The binder covers a mostly helical surface on the bacterial flagellar protein FlgN, where a hydrophobic patch of methionine and isoleucine lies alongside an asparagine, a tyrosine and several charged side chains. All structures and binding outcomes here are computed predictions, with no experimental measurements behind them.

The target sequence is: MNILVEVSLGELVDKISILRLKMIHIKDPSKVKAATKEENILYGSLKALNLENIEDHLEKLQKINAKLWKIEDDIRLKEKAKAFDDEFIKLARSVYVVNDERFKAKDSVNQAFGSNIVEVKSYEDYS

The starting design, a 65-residue minibinder, is: MAKFYKNMTLTEAKKLAEEIAKKKGLKLKPENIEISNGRVLAPLYSEEDPDEVLLQIIVDLVEEQ

Structure prediction before any mutation:
Amino acid sequence: MNILVEVSLGELVDKISILRLKMIHIKDPSKVKAATKEENILYGSLKALNLENIEDHLEKLQKINAKLWKIEDDIRLKEKAKAFDDEFIKLARSVYVVNDERFKAKDSVNQAFGSNIVEVKSYEDYS
Amino acid sequence: MAKFYKNMTLTEAKKLAEEIAKKKGLKLKPENIEISNGRVLAPLYSEEDPDEVLLQIIVDLVEEQ
């Protein structure tokens, strides 16, 4: 059973980028097959909107989410080795910095294309 | 696993998938190549398990031939 939900355009692009990273990094064929099916459906929806320069936004979000994927992998290696050193602290702090980049990239999509769902909100700069 | 490519014609995308299959010792089944959303999805199968896709080649196409 499928349901239809309204999401911001930035959330759609972000979800597609994350699905692509799952497809790139996951080795389990059944999980990759499921992620590929979902990504193809969502990407088809995005392509149907015929948005100029949307691929540049998707690439930017994919690069940001790839940073988070790498950071989370490195944190897991540190956790496994119980190596809670200065590098571990640097990795943990970088999660906040990169998530701020991700939020700004999603917001940039919403602003560029006038997302119908998102209310305009004042933002505060944490960096 | 999947690998993403862009800016190729359909002919170039099929050649890329064949080259990668040969290099990695995987099997390309031409009948299972999917074209959708301006893309080629070319599954590369395990020689040990013919129903198992080990690598998905995905190529954003330019210009129809």
């Amino acid at each position: 059973m499928n349901i239809l939900v309204e999401v911001s355009l930035g959330e759609l692009v972000d979800k597609i980028s994350i699905l692509r990273l799952k497809m790139i990094h996951i080795k389990d064929p059944s999980k990759v097959k499921a992620a590929t099916k979902e990504e193809n459906i969502l990407y088809g929806s995005l392509k149907a909107l015929n948005l100029e320069n949307i691929e540049d936004h998707l690439e930017k979000l994919q690069k940001i989410n790839a940073k988070l994927w790498k950071i989370e992998d490195d944190i897991r290696l540190k956790e496994k080795a119980k190596a809670f050193d200065d590098e571990f602290i640097k990795l943990a702090r970088s999660v906040y910095v990169v998530n701020d980049e991700r939020f700004k990239a999603k917001d940039s999509v919403n602003q560029a294309f006038g997302s119908n769902i998102v209310e305009v909100k004042s933002y505060e700069d944490y960096s | 696993m999947a690998k993403f490519y862009k800016n190729m014609t359909l002919t170039e995308a099929k050649k890329l998938a064949e080259e990668i299959a040969k290099k990695k010792g995987l099997k390309l089944k031409p009948e299972n190549i999917e074209i959708s959303n301006g893309r080629v999805l070319a599954p590369l199968y395990s020689e040990e398990d013919p129903d198992e896709v080990l690598l998905q080649i995905i190529v954003d196409l330019v210009e129809e031939q």

At the binder's N-terminus, Met1 and Ala2 form backbone hydrogen bonds with target Ile26 and Met23, respectively. Further along the first strand, Phe4 rests against the target and Lys6 pairs with target Glu59. Binder Ser36, Asn37 and Arg39, spanning the turn from the second strand to the third, gather around target Asn40. Each mutant is made from the best design so far, the incumbent, and compared with it.

From what the model says, p.Phe4Tyr likely diminishes binding greatly. Binder Phe4 lies against target Arg20, Met23 and Ile24, whereas the tyrosine mutant cannot be placed reliably on the target. The only addition is a hydroxyl, which may crowd the site or lose its water without gaining a hydrogen-bond partner.

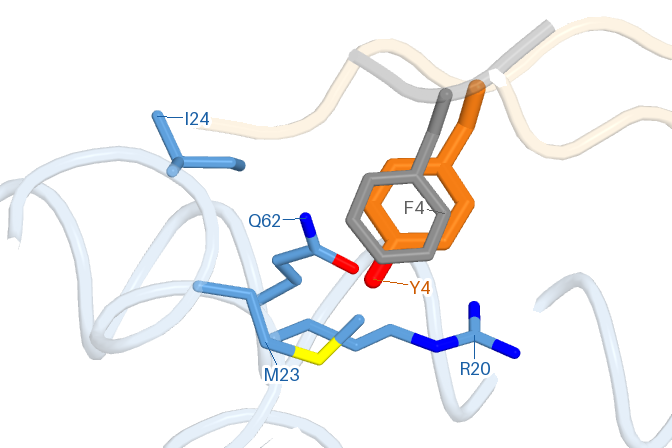
Binder p.Phe4Tyr is shown with the old side chain in gray, the new one in orange, and target Arg20, Met23, Ile24 and Gln62 in blue. These views use one predicted model apiece and draw its polar contacts as dashes; the discussion ignores those that don't recur across predictions.

The binder bearing p.Ile58Lys is predicted to engage the target far less tightly than the incumbent does. Ile58, on the binder's fourth strand, only grazes target Met23, yet lysine leaves no convincing bound arrangement. A charge may be costly beside that hydrophobic residue, or isoleucine may be needed to support the binder's own sheet.

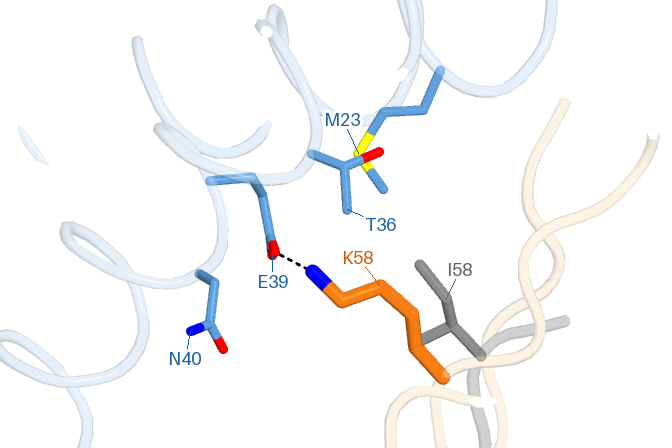
Binder p.Ile58Lys is shown with target Met23, Thr36, Glu39 and Asn40.

Placing p.Ile58Phe in the design gives what is expected to be a poorer binder than the incumbent. The light contact with target Met23 gives way to an uncertain placement, although the setback is smaller than with lysine. Hydrophobicity alone seems insufficient, so isoleucine's compact, branched shape probably matters too.

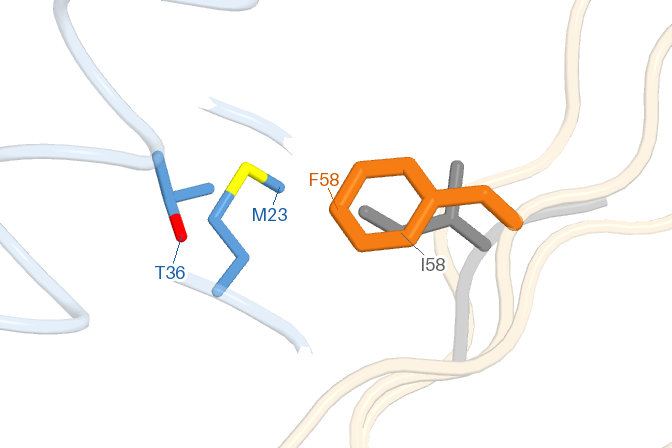
Binder p.Ile58Phe is shown with target Met23 and Thr36.

With p.Phe4His in place, the modelled binder appears to underperform the incumbent by a wide margin. No dependable complex emerges to replace the packing against target Arg20, Met23 and Ile24. Histidine is smaller than phenylalanine and tyrosine is larger, but both are more polar, suggesting that this patch prefers a nonpolar ring.

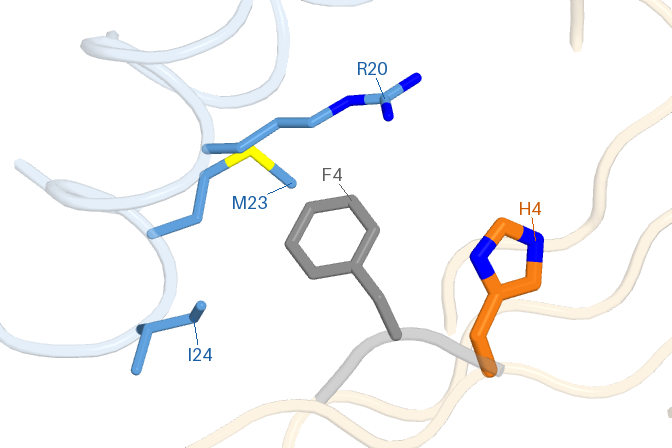
Binder p.Phe4His is shown with target Arg20, Met23 and Ile24.

With p.Asp60Glu, the computed association with the target seems to hold, and the incumbent stays. Asp60, on the binder's fourth strand, brushes target Tyr43, while the longer glutamate sits near the similarly charged target Glu55. Any repulsion appears to cost little, perhaps because water screens it.

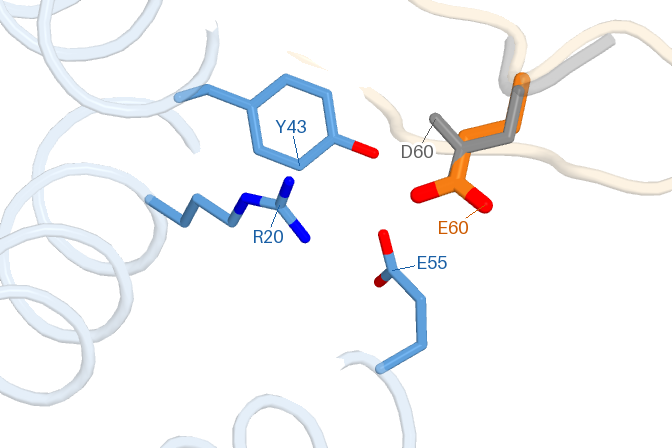
Binder p.Asp60Glu is shown with target Arg20, Tyr43 and Glu55.

According to the model, p.Glu52Phe likely diminishes binding. Both the old and new side chains in this binder loop lean on target Pro29, so the contacts do not explain the loss. Aromatic rings often stack well on proline, but that tendency brings no predicted benefit here.

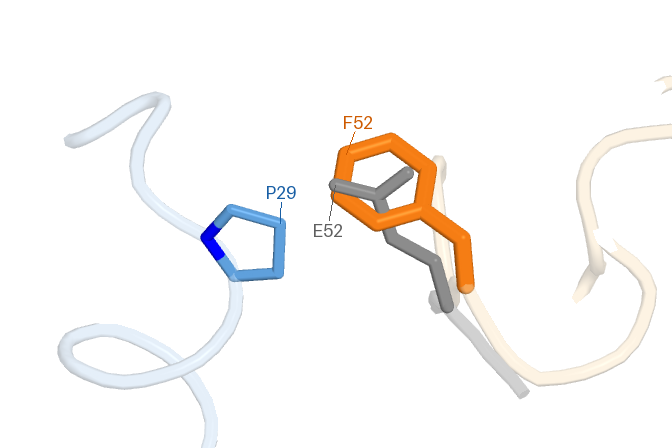
Binder p.Glu52Phe is shown with target Pro29.

The binder bearing p.Ala2Val and p.Arg39Tyr is expected to engage the target much less tightly than the incumbent does. Binder Ala2 nestles against target Met23. Binder Arg39, despite lying near the positive target Arg20, forms a salt bridge with target Glu39, hydrogen-bonds to Asn40 and rests on Tyr43. The mutant has no well-defined docking position. Valine may crowd the first site and tyrosine cannot supply the charge at the second, but their effects cannot be separated.

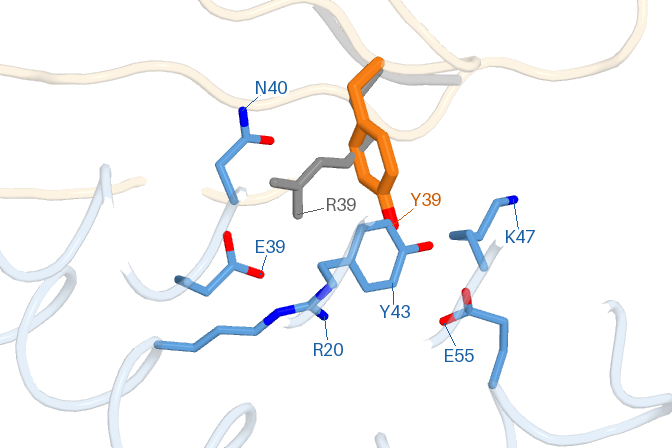
Binder p.Arg39Tyr, with the mutant laid onto the earlier design's pose, is shown with target Arg20, Glu39, Asn40, Tyr43, Lys47 and Glu55.

Introducing p.Ala2Gly yields a predicted poorer binder than the incumbent. Glycine could in principle keep the backbone hydrogen bond to target Met23, but the model no longer settles on a complex. Removing alanine's methyl group plausibly both sacrifices packing and loosens the first strand.

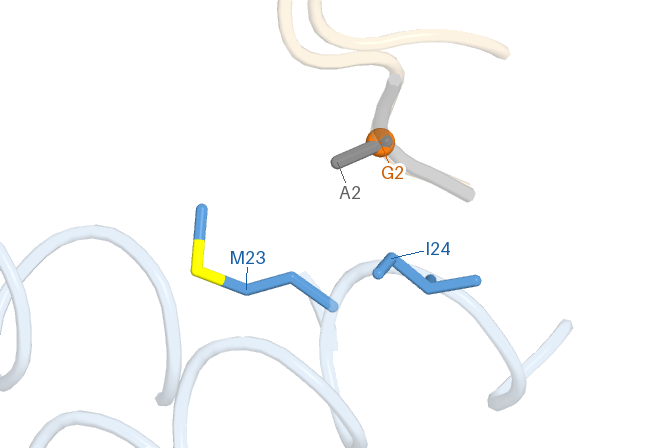
Binder p.Ala2Gly is shown with target Met23 and Ile24.

With p.Val53Ala in place, the binder is predicted to outbind the incumbent. This binder loop residue makes only glancing contact with target Pro29 before and after, so the contacts offer no clear reason for the gain. The change is carried forward.

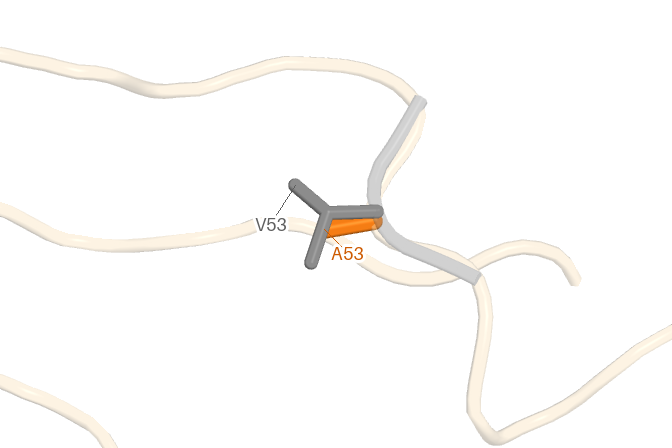
Binder p.Val53Ala is shown with no target residue close enough to be drawn.

With p.Met1Gly and p.Val40Ala, the modelled association seems to improve. In the incumbent, binder Met1 bonds backbone to backbone with target Ile26; Gly1 keeps that link and also bonds to the backbone of target Met23. Glycine's flexibility may let the terminus fit more closely. Binder position 40, on the third strand, has no lasting target contact in either form, but it could act through the fold, so neither change earns the credit alone. Both join the incumbent.

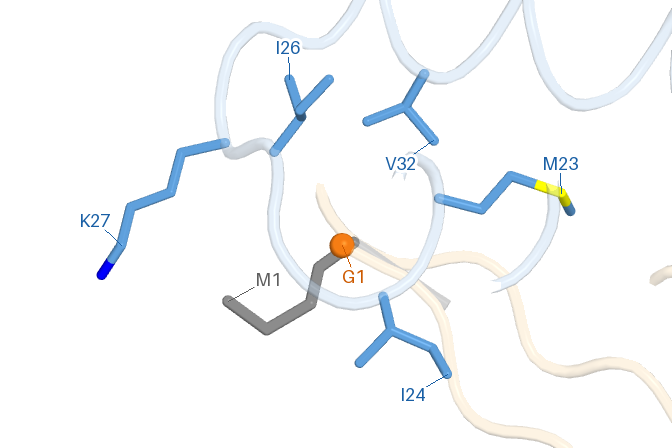
Binder p.Met1Gly is shown with target Met23, Ile24, Ile26, Lys27 and Val32.

From what the model says, p.Lys6Arg together with p.Glu52Gln likely diminishes binding. The salt bridge from binder Lys6 to target Glu59 disappears, with arginine merely skimming target Glu55 and Glu59. Binder Gln52 still sits against target Pro29. The lost bridge is a tempting explanation, since equal charge does not ensure equal geometry, but neutralizing position 52 could also contribute.

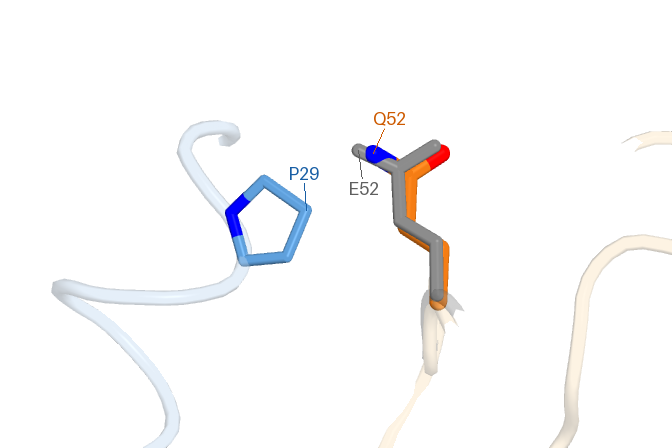
Binder p.Glu52Gln is shown with target Pro29.

The binder bearing p.Arg39Lys and p.Asp60Tyr is computed to engage the target far less tightly than the incumbent does. Binder Asp60 now lies near target Glu55, and tyrosine would remove that like-charge pairing, yet no trustworthy complex results. Lysine lacks the broad, flat guanidinium group that probably helps binder Arg39 reach target Glu39, Asn40 and Tyr43 at once. The bulky tyrosine could be at fault as well.

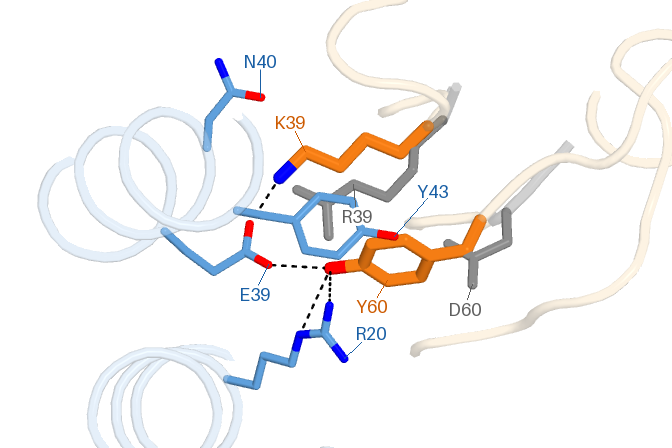
Binder p.Arg39Lys and p.Asp60Tyr are shown with target Arg20, Glu39, Asn40 and Tyr43.

Putting p.Leu41Phe in the design gives a predicted better binder than the incumbent. Leu41, on the binder's third strand, scarcely reaches target Thr36 and Asn40, whereas phenylalanine settles against both. These residues are about a helical turn apart, and the larger ring probably fills spare room over them. This mutant becomes the incumbent.

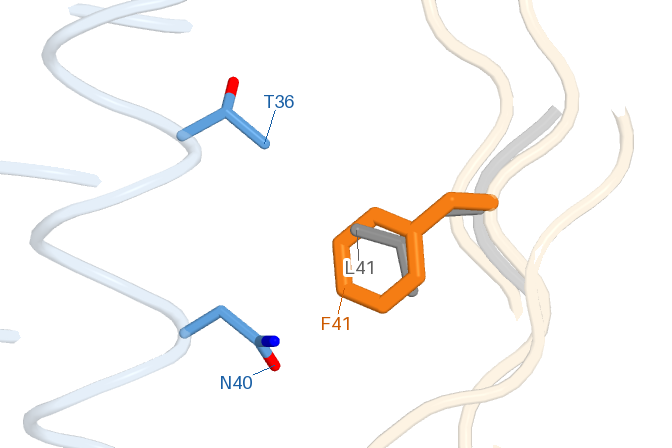
Binder p.Leu41Phe is shown with target Thr36 and Asn40.

With p.Glu19Lys in place, the modelled binder appears to match the incumbent. Neither side chain at this position in the binder's first helix keeps contact with the target, which may be why even a charge reversal matters so little. The change is not kept.

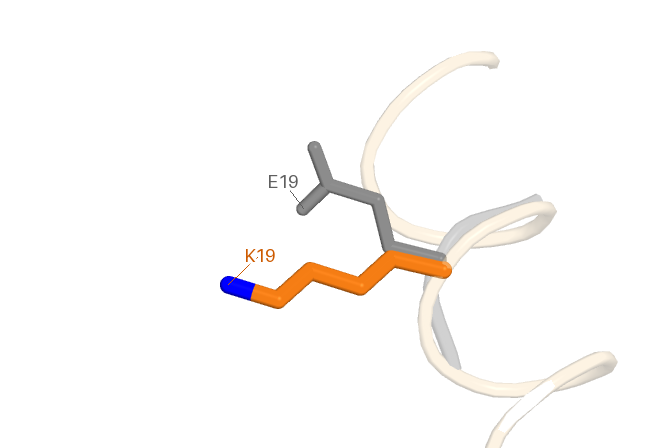
Binder p.Glu19Lys is shown with no target residue near enough to appear.

With p.Asn37Asp, the predicted association deteriorates sharply. From its loop, binder Asn37 hydrogen-bonds to the backbone and side chain of target Asn40 and lies against target Tyr43 and Gly44. The aspartate mutant has no reliable placement. Although nearly identical in shape, aspartate lacks the amide's hydrogen-bond donor and adds a negative charge, either of which could disrupt this close polar fit.

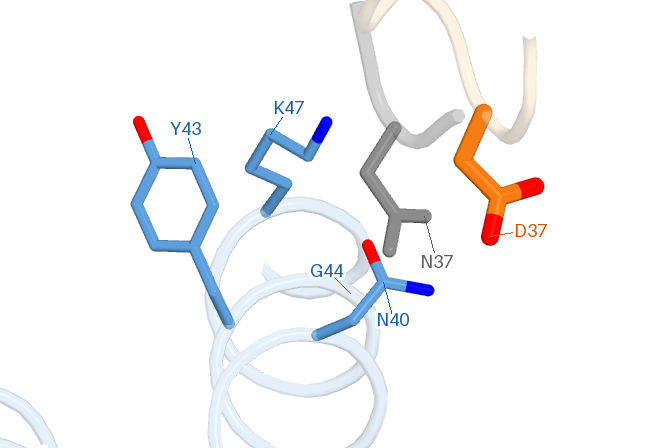
Binder p.Asn37Asp is shown with target Asn40, Tyr43, Gly44 and Lys47.

By the model's account, p.Gln56Met likely has no appreciable effect on binding. This residue on the binder's fourth strand makes no persistent target contact as glutamine or methionine, so the added hydrophobicity presumably finds nothing on the target to use. The incumbent stays.

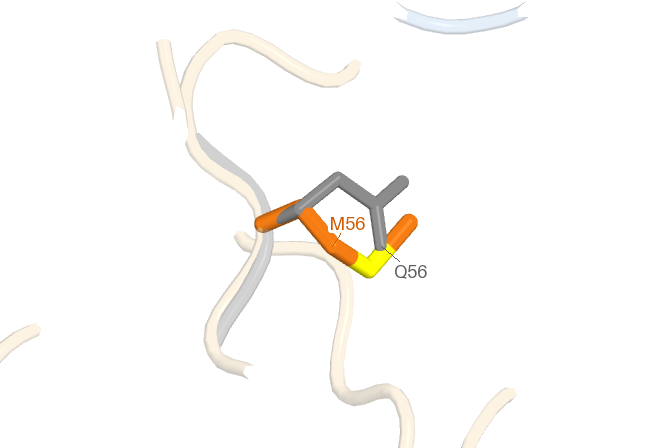
Binder p.Gln56Met is shown with no target residue within drawing range.

The binder bearing p.Ala2Tyr is predicted to engage the target much less tightly than the incumbent does. Alanine both touches target Met23 and bonds to its backbone, while tyrosine leaves the complex unresolved. Backbone pairing draws the chains close together, probably leaving too little room for a large ring. Taken with the glycine mutant, this suggests that a methyl group is about the size the site accepts.

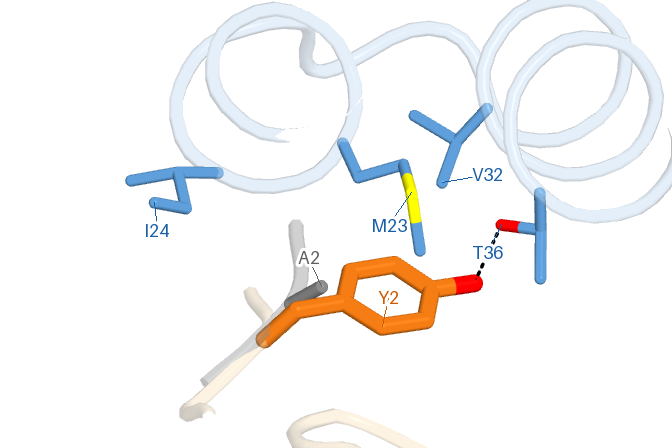
Binder p.Ala2Tyr is shown with target Met23, Ile24, Val32 and Thr36.

The best design overall carries p.Met1Gly, p.Val40Ala, p.Leu41Phe and p.Val53Ala. It is predicted to bind far better than the starting design, and its interface is modelled with confidence.

Its sequence is: GAKFYKNMTLTEAKKLAEEIAKKKGLKLKPENIEISNGRAFAPLYSEEDPDEALLQIIVDLVEEQ

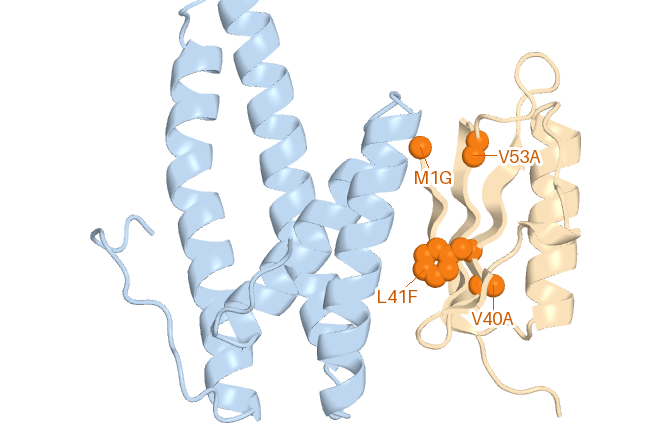
The whole final complex is shown with the target in pale blue, the binder in pale orange, and side chains that differ from the start as orange spheres.

The predictions favor a binder that holds two neighboring parts of FlgN. Around target Met23, Ile24 and Ile26, they favor close backbone pairing through binder Gly1 and Ala2, with the nonpolar ring of Phe4 alongside and isoleucine at position 58. Around target Asn40, they favor the hydroxyl of binder Ser36, the neutral amide of Asn37 and the broad ring of Phe41. Binder Arg39 and Lys6 supply salt bridges to target Glu39 and Glu59 and seem worth keeping, although each is altered only alongside another change. Near target Pro29, the preferred binder loop has Glu52 followed by a small alanine.

The predictions argue against polar rings at binder position 4, glycine or bulk at 2, a negative charge at 37, lysine or phenylalanine at 58, and phenylalanine at 52. Even chemically similar replacements can be costly where the modelled fit is already close. Extra bulk is favored at position 41, where it turns a glancing contact with the target helix into real packing.